# Editing a minibinder against a dihydroxybiphenyl dioxygenase domain-containing protein

Target sequence: MKSDDYSSFLDSWFSNIEKSGIDISGFPLDHLGYSVGSSEEYEETKKEFFKKKDKLASEIIFSGRRVAVIQLLKPLEYRDYHISAIELLEPKKGEKTFTGFEHAEFIISEPFEDMVKKYPKLPWDTNNINKPDFPRLKLVFDNEMELKFRHTPILKS

Starting binder, 63 residues: QKKFSEEDEEELMENAIEQLRSKYQQIIDYLEKNGGGDVDPEELMQMIQQLFSFIRFVLEFFQ

Backbone model:
């Protein structure tokens, strides 16, 4: 993972948010999601994080593929945001995906339903707001970048 | 402009040991909290799987 890649991704991602009209004041940016194109690339990417002394905080099987949570030794800096975690996503079986950042996720304290009511014209994806394991609210932008909201940090304290 | 030195390799090994210790401690903490018979076998298995997965990763990395 290259440091310049996250800055460029976030420039576009925040431009999408600005166009959406969502007020993100005060929301911490919890983590970035990074997809890779193969299981082999997933392993190589884990090795690159390990060489930088980043912590493999967890790795689980989710939706038939591996997902690793990397705790960064040195948080990513973007504007006033400090981002301490990368979610590394192995592609699902039979899926071809690009290599790069795909989403970012804010922490919010208000119910997901209140966000939907506040911005009712946005094309929210509410399929996962009641999931017992990983409840989240999602918005997929036209360029397939994803905005996500969660209630709890991805890194355990 | 240096590549990995023996000092860097020692630091990576120390970091790996600390990460192993942390994962082991999570299992111990879970067992102490639930040692009165409330252990969820699936949850314990997941913690053990994460520990072994990390061990395998470390062994392959330092080959």
């Amino acid at each position: 993972m290259k440091s310049d890649d996250y800055s460029s991704f976030l420039d576009s991602w925040f431009s999408n948010i600005e166009k959406s009209g969502i007020d993100i004041s005060g929301f911490p940016l919890d983590h970035l999601g990074y997809s890779v194109g193969s299981s082999e690339e997933y392993e190589e990417t884990k090795k690159e994080f390990f060489k930088k002394k980043d912590k493999l905080a967890s790795e689980i099987i989710f939706s038939g593929r591996r997902v690793a949570v990397i705790q960064l030794l040195k948080p990513l800096e973007y504007r006033d945001y400090h981002i301490s975690a990368i979610e590394l996503l192995e592609p699902k079986k039979g899926e071809k995906t690009f290599t790069g950042f795909e989403h970012a996720e804010f922490i919010i304290s208000e119910p997901f339903e209140d966000m939907v009511k506040k911005y009712p014209k946005l094309p929210w994806d509410t399929n996962n707001i009641n999931k017992p394991d990983f409840p989240r609210l999602k918005l997929v932008f036209d360029n397939e970048m994803e905005l996500k909201f969660r209630h709890t940090p991805i890194l355990k304290s | 402009q240096k590549k990995f030195s023996e000092e860097d390799e020692e630091e990576l090994m120390e970091n790996a040991i600390e990460q192993l210790r942390s994962k082991y401690q999570q299992i111990i903490d879970y067992l102490e909290k639930n040692g009165g018979g409330d252990v969820d076998p699936e949850e314990l298995m997941q913690m053990i799987q994460q520990l072994f997965s990390f061990i395998r990763f470390v062994l392959e990395f330092f080959q």

The target is a dihydroxybiphenyl dioxygenase domain-containing protein from the Microgenomates group, possibly a single domain of it. The site spans a helix bearing Lys46, Lys47, Phe50 and Lys51, a loop bearing Lys53, and a strand from Lys55 to Ile60.

The starting binder, our initial lead, surrounds target Phe50 with Leu12 and Ala16 from its first helix and Phe57, Phe61 and Phe62 from its second. Binder Gln19, Lys23, Gln50, Ser53 and Phe54 meet the strand. All structures and binding changes here are computed predictions, unconfirmed by experiment.

## Step 1: Glu11Lys

Glu11Lys is expected to hurt binding badly. Binder Glu11, in the first helix, forms a salt bridge with target Lys53, and the variant has no reliable docked position. The reversal probably turns attraction into repulsion.

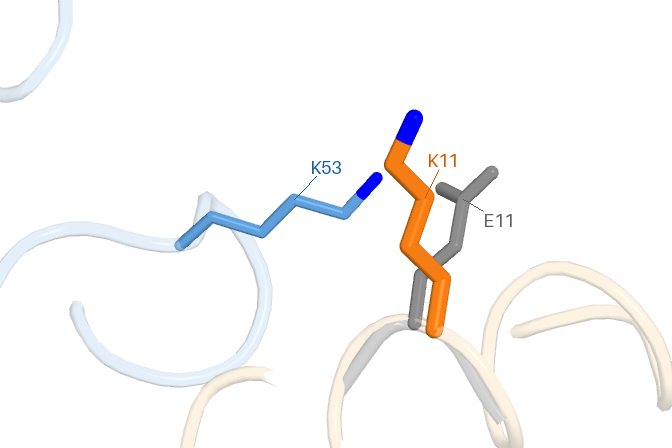
Glu11Lys is overlaid on the lead's pose near target Lys53, with the old side chain gray, the new one orange and the target blue. In every panel, a dashed line is a polar contact in that particular model; only those that persist from model to model count as bonds in the text.

## Step 2: Gln19Leu

With Gln19Leu, predicted binding is sharply reduced. Binder Gln19 lies against target Lys55 and hydrogen-bonds to the Leu56 backbone. A leucine side chain cannot make that bond, which may be why the variant cannot be placed with confidence.

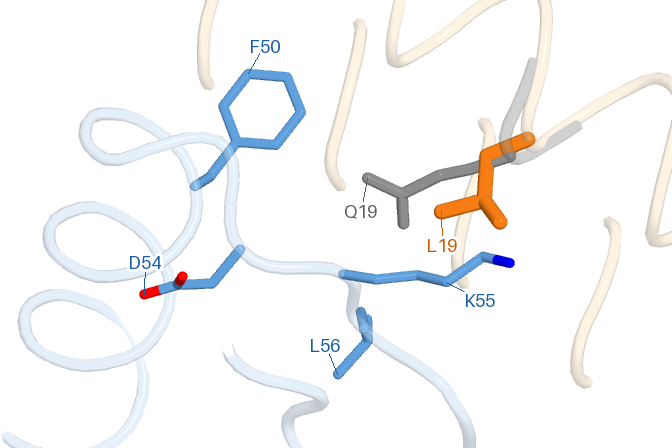
Gln19Leu is overlaid on the lead's pose beside target Phe50, Asp54, Lys55 and Leu56.

## Step 3: Ala16Gly + Lys23Val + Phe61Trp

Ala16Gly + Lys23Val + Phe61Trp is computed to be highly unfavorable, with no trustworthy complex. In the lead, Ala16 touches target Phe50, Lys23 bonds to the backbone of target Leu56 and Ala57, and Phe61 rests on target Lys47, Phe50 and Lys51. Glycine may loosen the helix, valine lacks a side-chain donor, and tryptophan may crowd the site, but these effects cannot be separated.

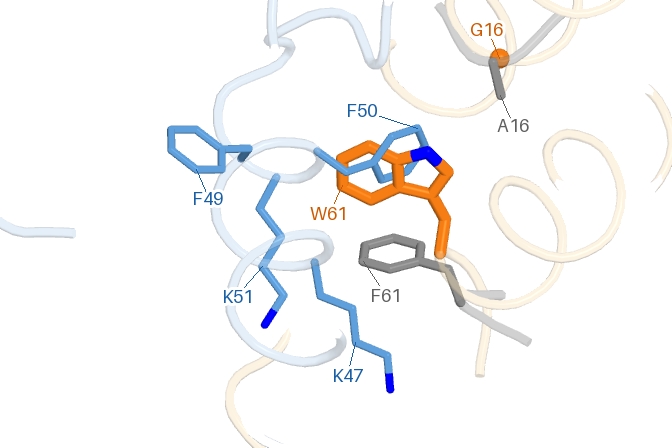
Phe61Trp and Ala16Gly are overlaid on the lead's pose with target Lys47, Phe49, Phe50 and Lys51.

## Step 4: Phe57Tyr

Phe57Tyr is predicted to be very harmful. Binder Phe57 nestles among target Lys46, Lys47 and Phe50, where the lysines' hydrocarbon stems can offer a nonpolar surface. Docking becomes uncertain, perhaps because the added hydroxyl is costly to bury or has no room.

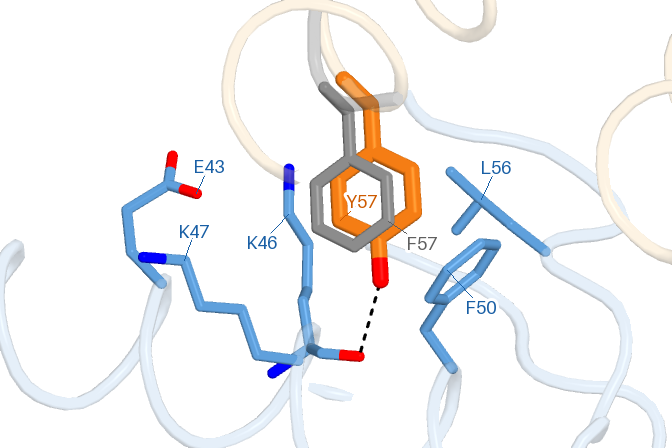
Phe57Tyr is shown with target Glu43, Lys46, Lys47, Phe50 and Leu56.

## Step 5: Gln19Arg

Gln19Arg is far inferior by the score and yields no dependable pose. Arginine can donate hydrogen bonds, but it may be too long to reproduce glutamine's bond to the target Leu56 backbone, and it brings positive charge toward target Lys55.

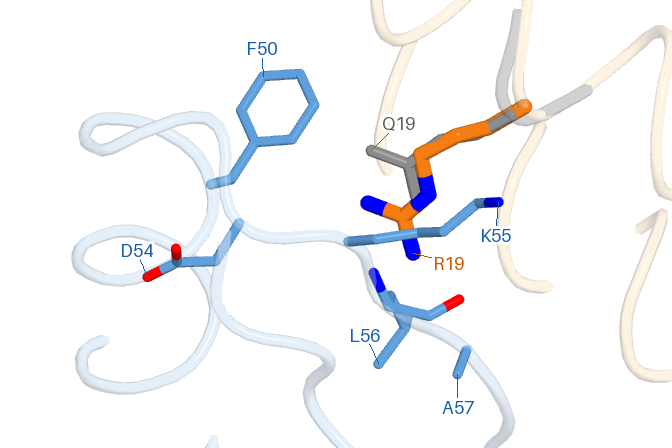
Gln19Arg is overlaid on the lead's pose near target Phe50 and Asp54 through Ala57.

## Step 6: Ser22Asn + Lys23Pro + Gln50Asn

Predicted binding is reduced by Ser22Asn + Lys23Pro + Gln50Asn. Binder Asn22 settles against target Lys55, which serine only grazes. Pro23 loses lysine's bonds to the target backbone and may distort the first helix. Binder Asn50 keeps contact with target Ser58 but not Glu59. This step alone cannot apportion the loss.

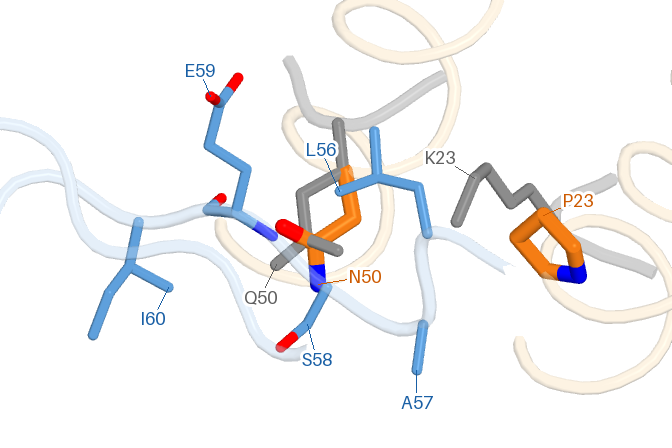
Gln50Asn and Lys23Pro are shown along target Leu56 through Ile60.

## Step 7: Asn15Glu + Phe57His + Phe62Asn

Asn15Glu + Phe57His + Phe62Asn is expected to hurt greatly, and its placement is unresolved. Binder Asn15 only brushes target Phe50, Lys53 and Asp54, whereas both phenylalanines press against target Phe50. Polar replacements plausibly weaken that cluster, though no edit is isolated.

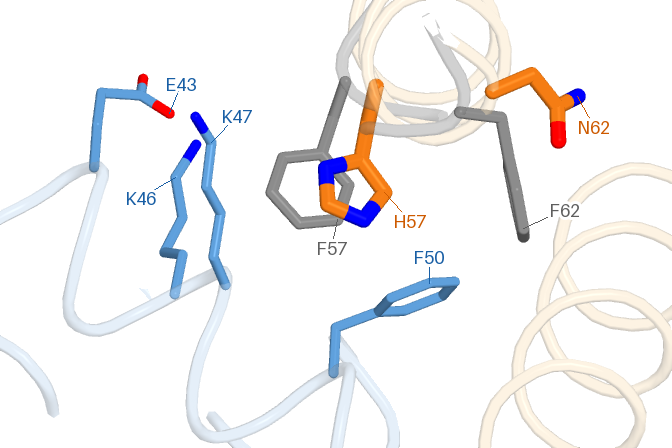
Phe57His and Phe62Asn are overlaid on the lead's pose with target Glu43, Lys46, Lys47 and Phe50.

## Step 8: Phe57Leu

Phe57Leu is computed to be strongly unfavorable, with no convincing docking. Leucine is hydrophobic but lacks the broad ring that meets target Lys46, Lys47 and Phe50. Alongside the tyrosine result, this suggests that both shape and nonpolar character matter.

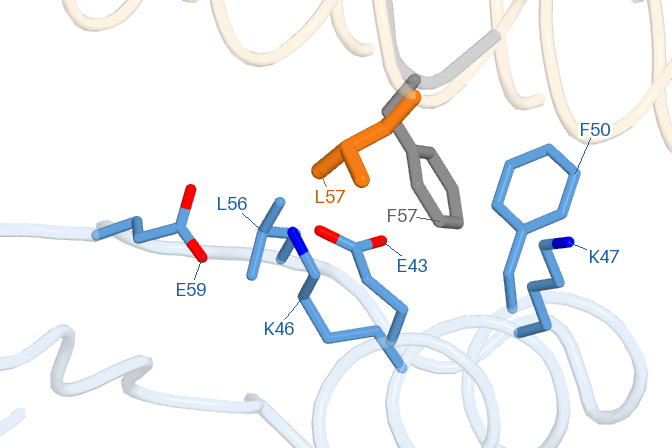
Phe57Leu is overlaid on the lead's pose among target Lys46, Lys47, Phe50 and Leu56.

## Step 9: Ala16Met

Predicted binding is greatly reduced with Ala16Met. The methyl group of binder Ala16 sits directly against target Phe50. No reliable pose emerges with methionine, whose length may hold the helix away from the target.

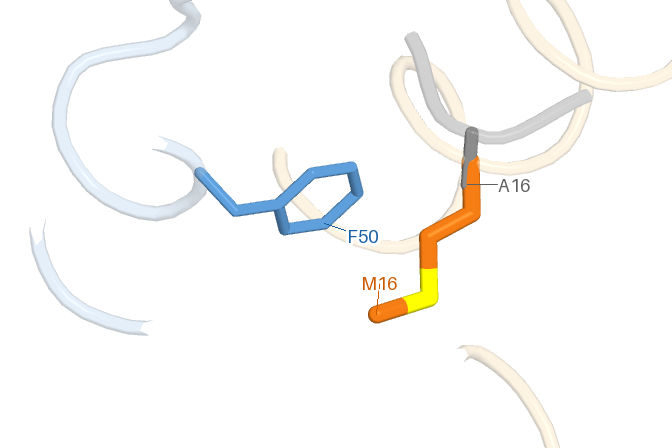
Ala16Met is shown beside target Phe50.

## Step 10: Phe4Glu + Leu12Trp + Phe61Gln

Phe4Glu + Leu12Trp + Phe61Gln is predicted to be severely harmful, leaving the complex uncertain. Binder Phe4, in a loop, touches target Lys51, while Leu12 and Phe61 each contact both Phe50 and Lys51 of the target. Losing the rings or adding bulk at position 12 could be responsible.

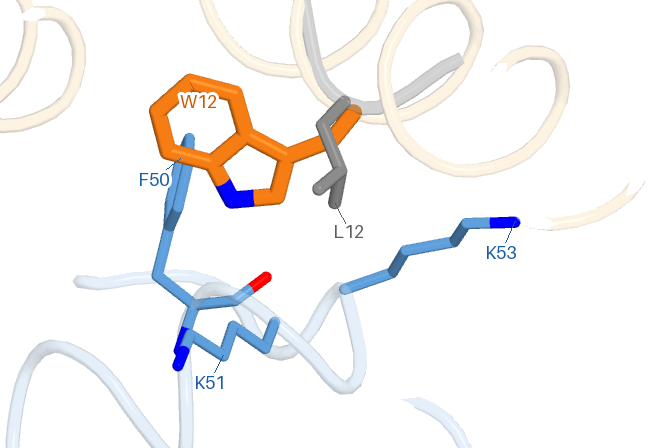
Leu12Trp is overlaid on the lead's pose near target Phe50, Lys51 and Lys53.

## Step 11: Glu11Asp + Asn15Asp + Phe57Leu

Glu11Asp + Asn15Asp + Phe57Leu is much inferior by the score and cannot be docked reliably. Both aspartates could attract target Lys53, although Asp11 has less reach than glutamate. They do not rescue Phe57Leu, which is already very unfavorable alone.

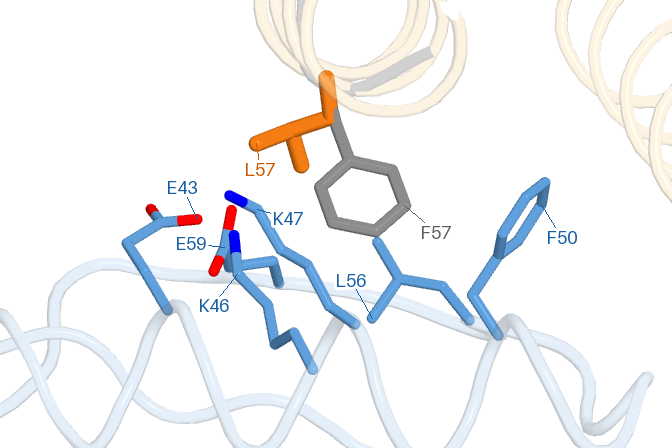
Phe57Leu is overlaid on the lead's pose with target Lys46, Lys47, Phe50 and Leu56.

## Step 12: Gln50Asn

Gln50Asn is expected to help greatly, and the variant becomes the current lead. Glutamine lies against target Ser58 and Glu59. Asparagine keeps the Ser58 contact and hydrogen-bonds to the backbone of target Ala57 and Glu59, so the shorter amide seems better spaced for the strand.

Elsewhere, binder Gln46 gains contact with target Ile60 and binder Phe57 with target Leu56, while binder Lys23 loses its bond to target Ala57. The loss in step 6 therefore probably involves Ser22Asn, Lys23Pro or both.

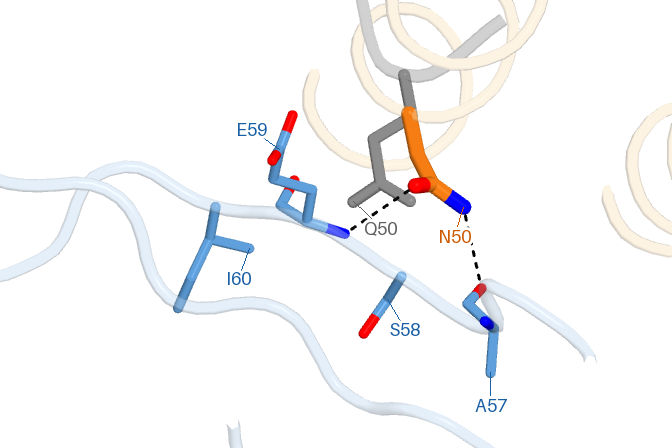
Gln50Asn is shown beside target Ala57, Ser58, Glu59 and Ile60.

## Step 13: Phe4Leu + Asn15Val + Lys23His

Predicted binding is improved by Phe4Leu + Asn15Val + Lys23His, and all three join Gln50Asn in the current lead. Binder His23 keeps the bond to the target Leu56 backbone and adds packing against Lys55 and Ala57. Val15 touches target Lys53, as Asn15 does in the previous lead, and Leu4 gives up the contact with target Lys51.

Binder Glu11 gains packing against target Lys53, and Gln19 trades its backbone bond from target Leu56 to Lys53. Binder Gln46 loses target Ile60, and binder Ser53 loses its bond to target Glu59. Histidine's packing may contribute, but the gain belongs to the set.

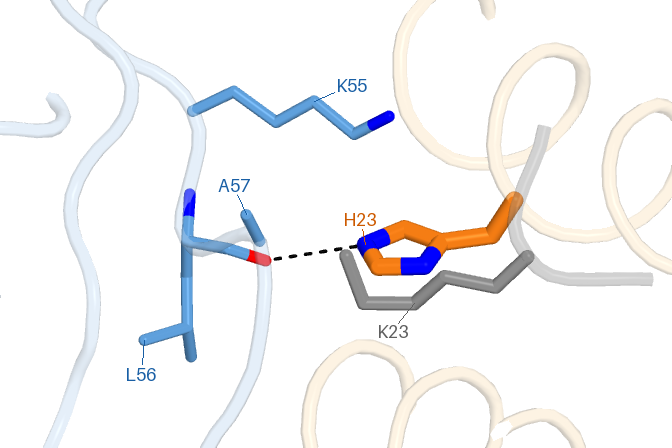
Lys23His is shown with target Lys55, Leu56 and Ala57.

## Step 14: Leu12Phe + Ser22Thr + Gln49Thr

Leu12Phe + Ser22Thr + Gln49Thr is computed to be very unfavorable. In the current lead, Leu12 contacts target Phe50 and Lys51, Ser22 hydrogen-bonds to target Lys55, and Gln49 skims target Glu59. None of the replacements holds a lasting contact. The binder shifts, and Glu11 and Gln19 lose their links to target Lys53. Bulk at position 12 is a possible cause, as in step 10, but is not isolated.

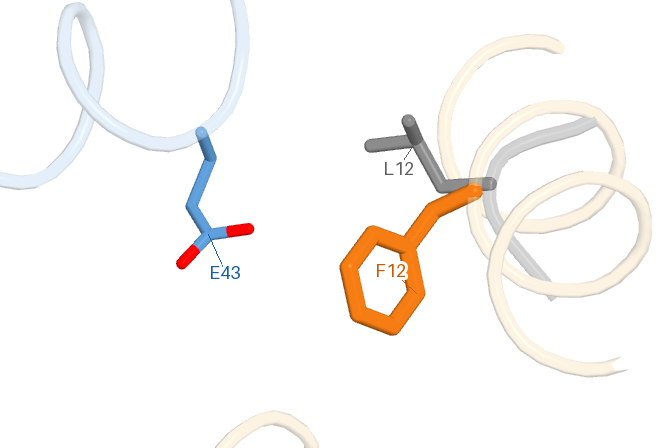
Leu12Phe is shown with target Glu43, with the lead overlaid on the variant's pose.

## Step 15: Gln26Glu

With Gln26Glu, predicted binding is essentially unchanged, and the edit is not kept. Binder Gln26 makes only glancing contact with target Lys55 and Lys156, while glutamate forms a salt bridge with Lys55. At the interface rim, competition from water may offset that gain.

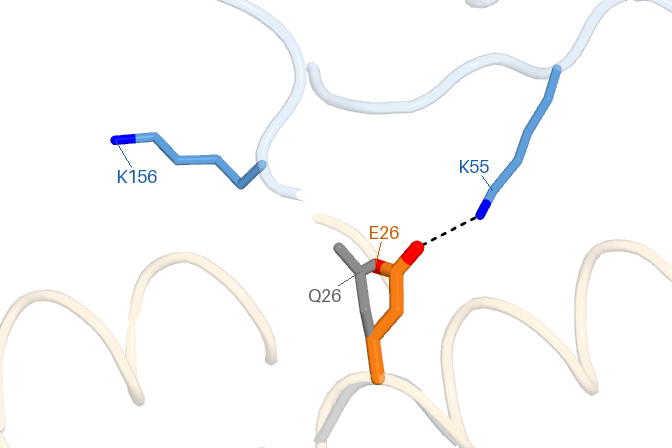
Gln26Glu is shown near target Lys55 and Lys156.

## Step 16: Ala16Ile

Ala16Ile is predicted to be highly harmful. Isoleucine still touches target Phe50, and binder Val15 and Gln19 now reach that ring too. However, binder Phe62 loses it, Leu12 loses target Lys51, and the salt bridge from binder Glu43 to target Lys156 breaks. As with methionine, extra bulk appears to disturb the surrounding fit.

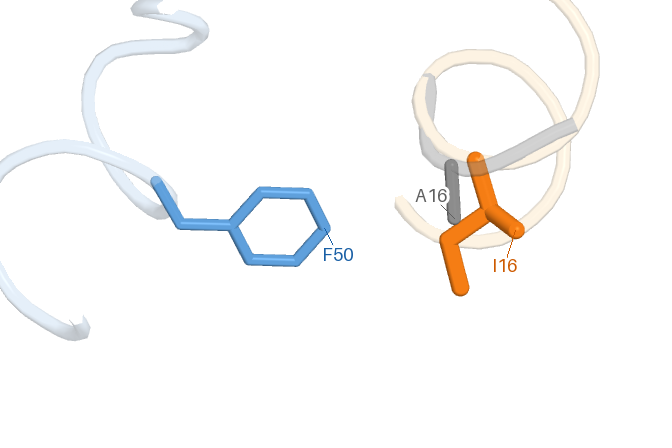
Ala16Ile is shown against target Phe50.

## The resulting design

The best design carries Phe4Leu + Asn15Val + Lys23His + Gln50Asn. It has a confidently modelled interface and is far superior to the start by the score.

Final sequence: QKKLSEEDEEELMEVAIEQLRSHYQQIIDYLEKNGGGDVDPEELMQMIQNLFSFIRFVLEFFQ

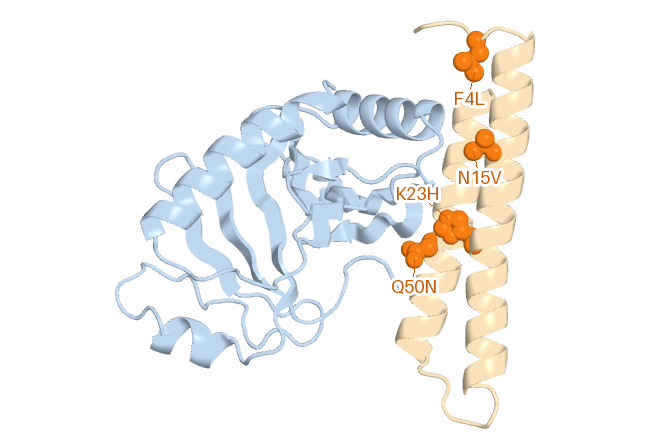
The final complex shows the target in pale blue and the binder in pale orange, with side chains that differ from the start as orange spheres.

## What this target wants

The predictions favor a snug nonpolar cluster around target Phe50, built from binder Leu12, Ala16, Phe54, Phe57, Phe61 and Phe62. Single edits support a small alanine at 16 and phenylalanine at 57. The other cluster positions are untested alone.

Along the target's loop and strand, they favor glutamate at binder position 11 to pair with target Lys53, glutamine at 19 to bond to the backbone, and asparagine at 50. In the final model, Asn50 rests on target Ser58 without the backbone bonds of step 12. Binder His23 is favored in company with Leu4 and Val15.

The predictions argue against positive charge at 11, bulk at 16, leucine or arginine at 19, and even close substitutes for Phe57. Large aromatics at 12 and proline at 23 are suspect, though seen only in combinations. An extra salt bridge from position 26 brings no clear predicted gain.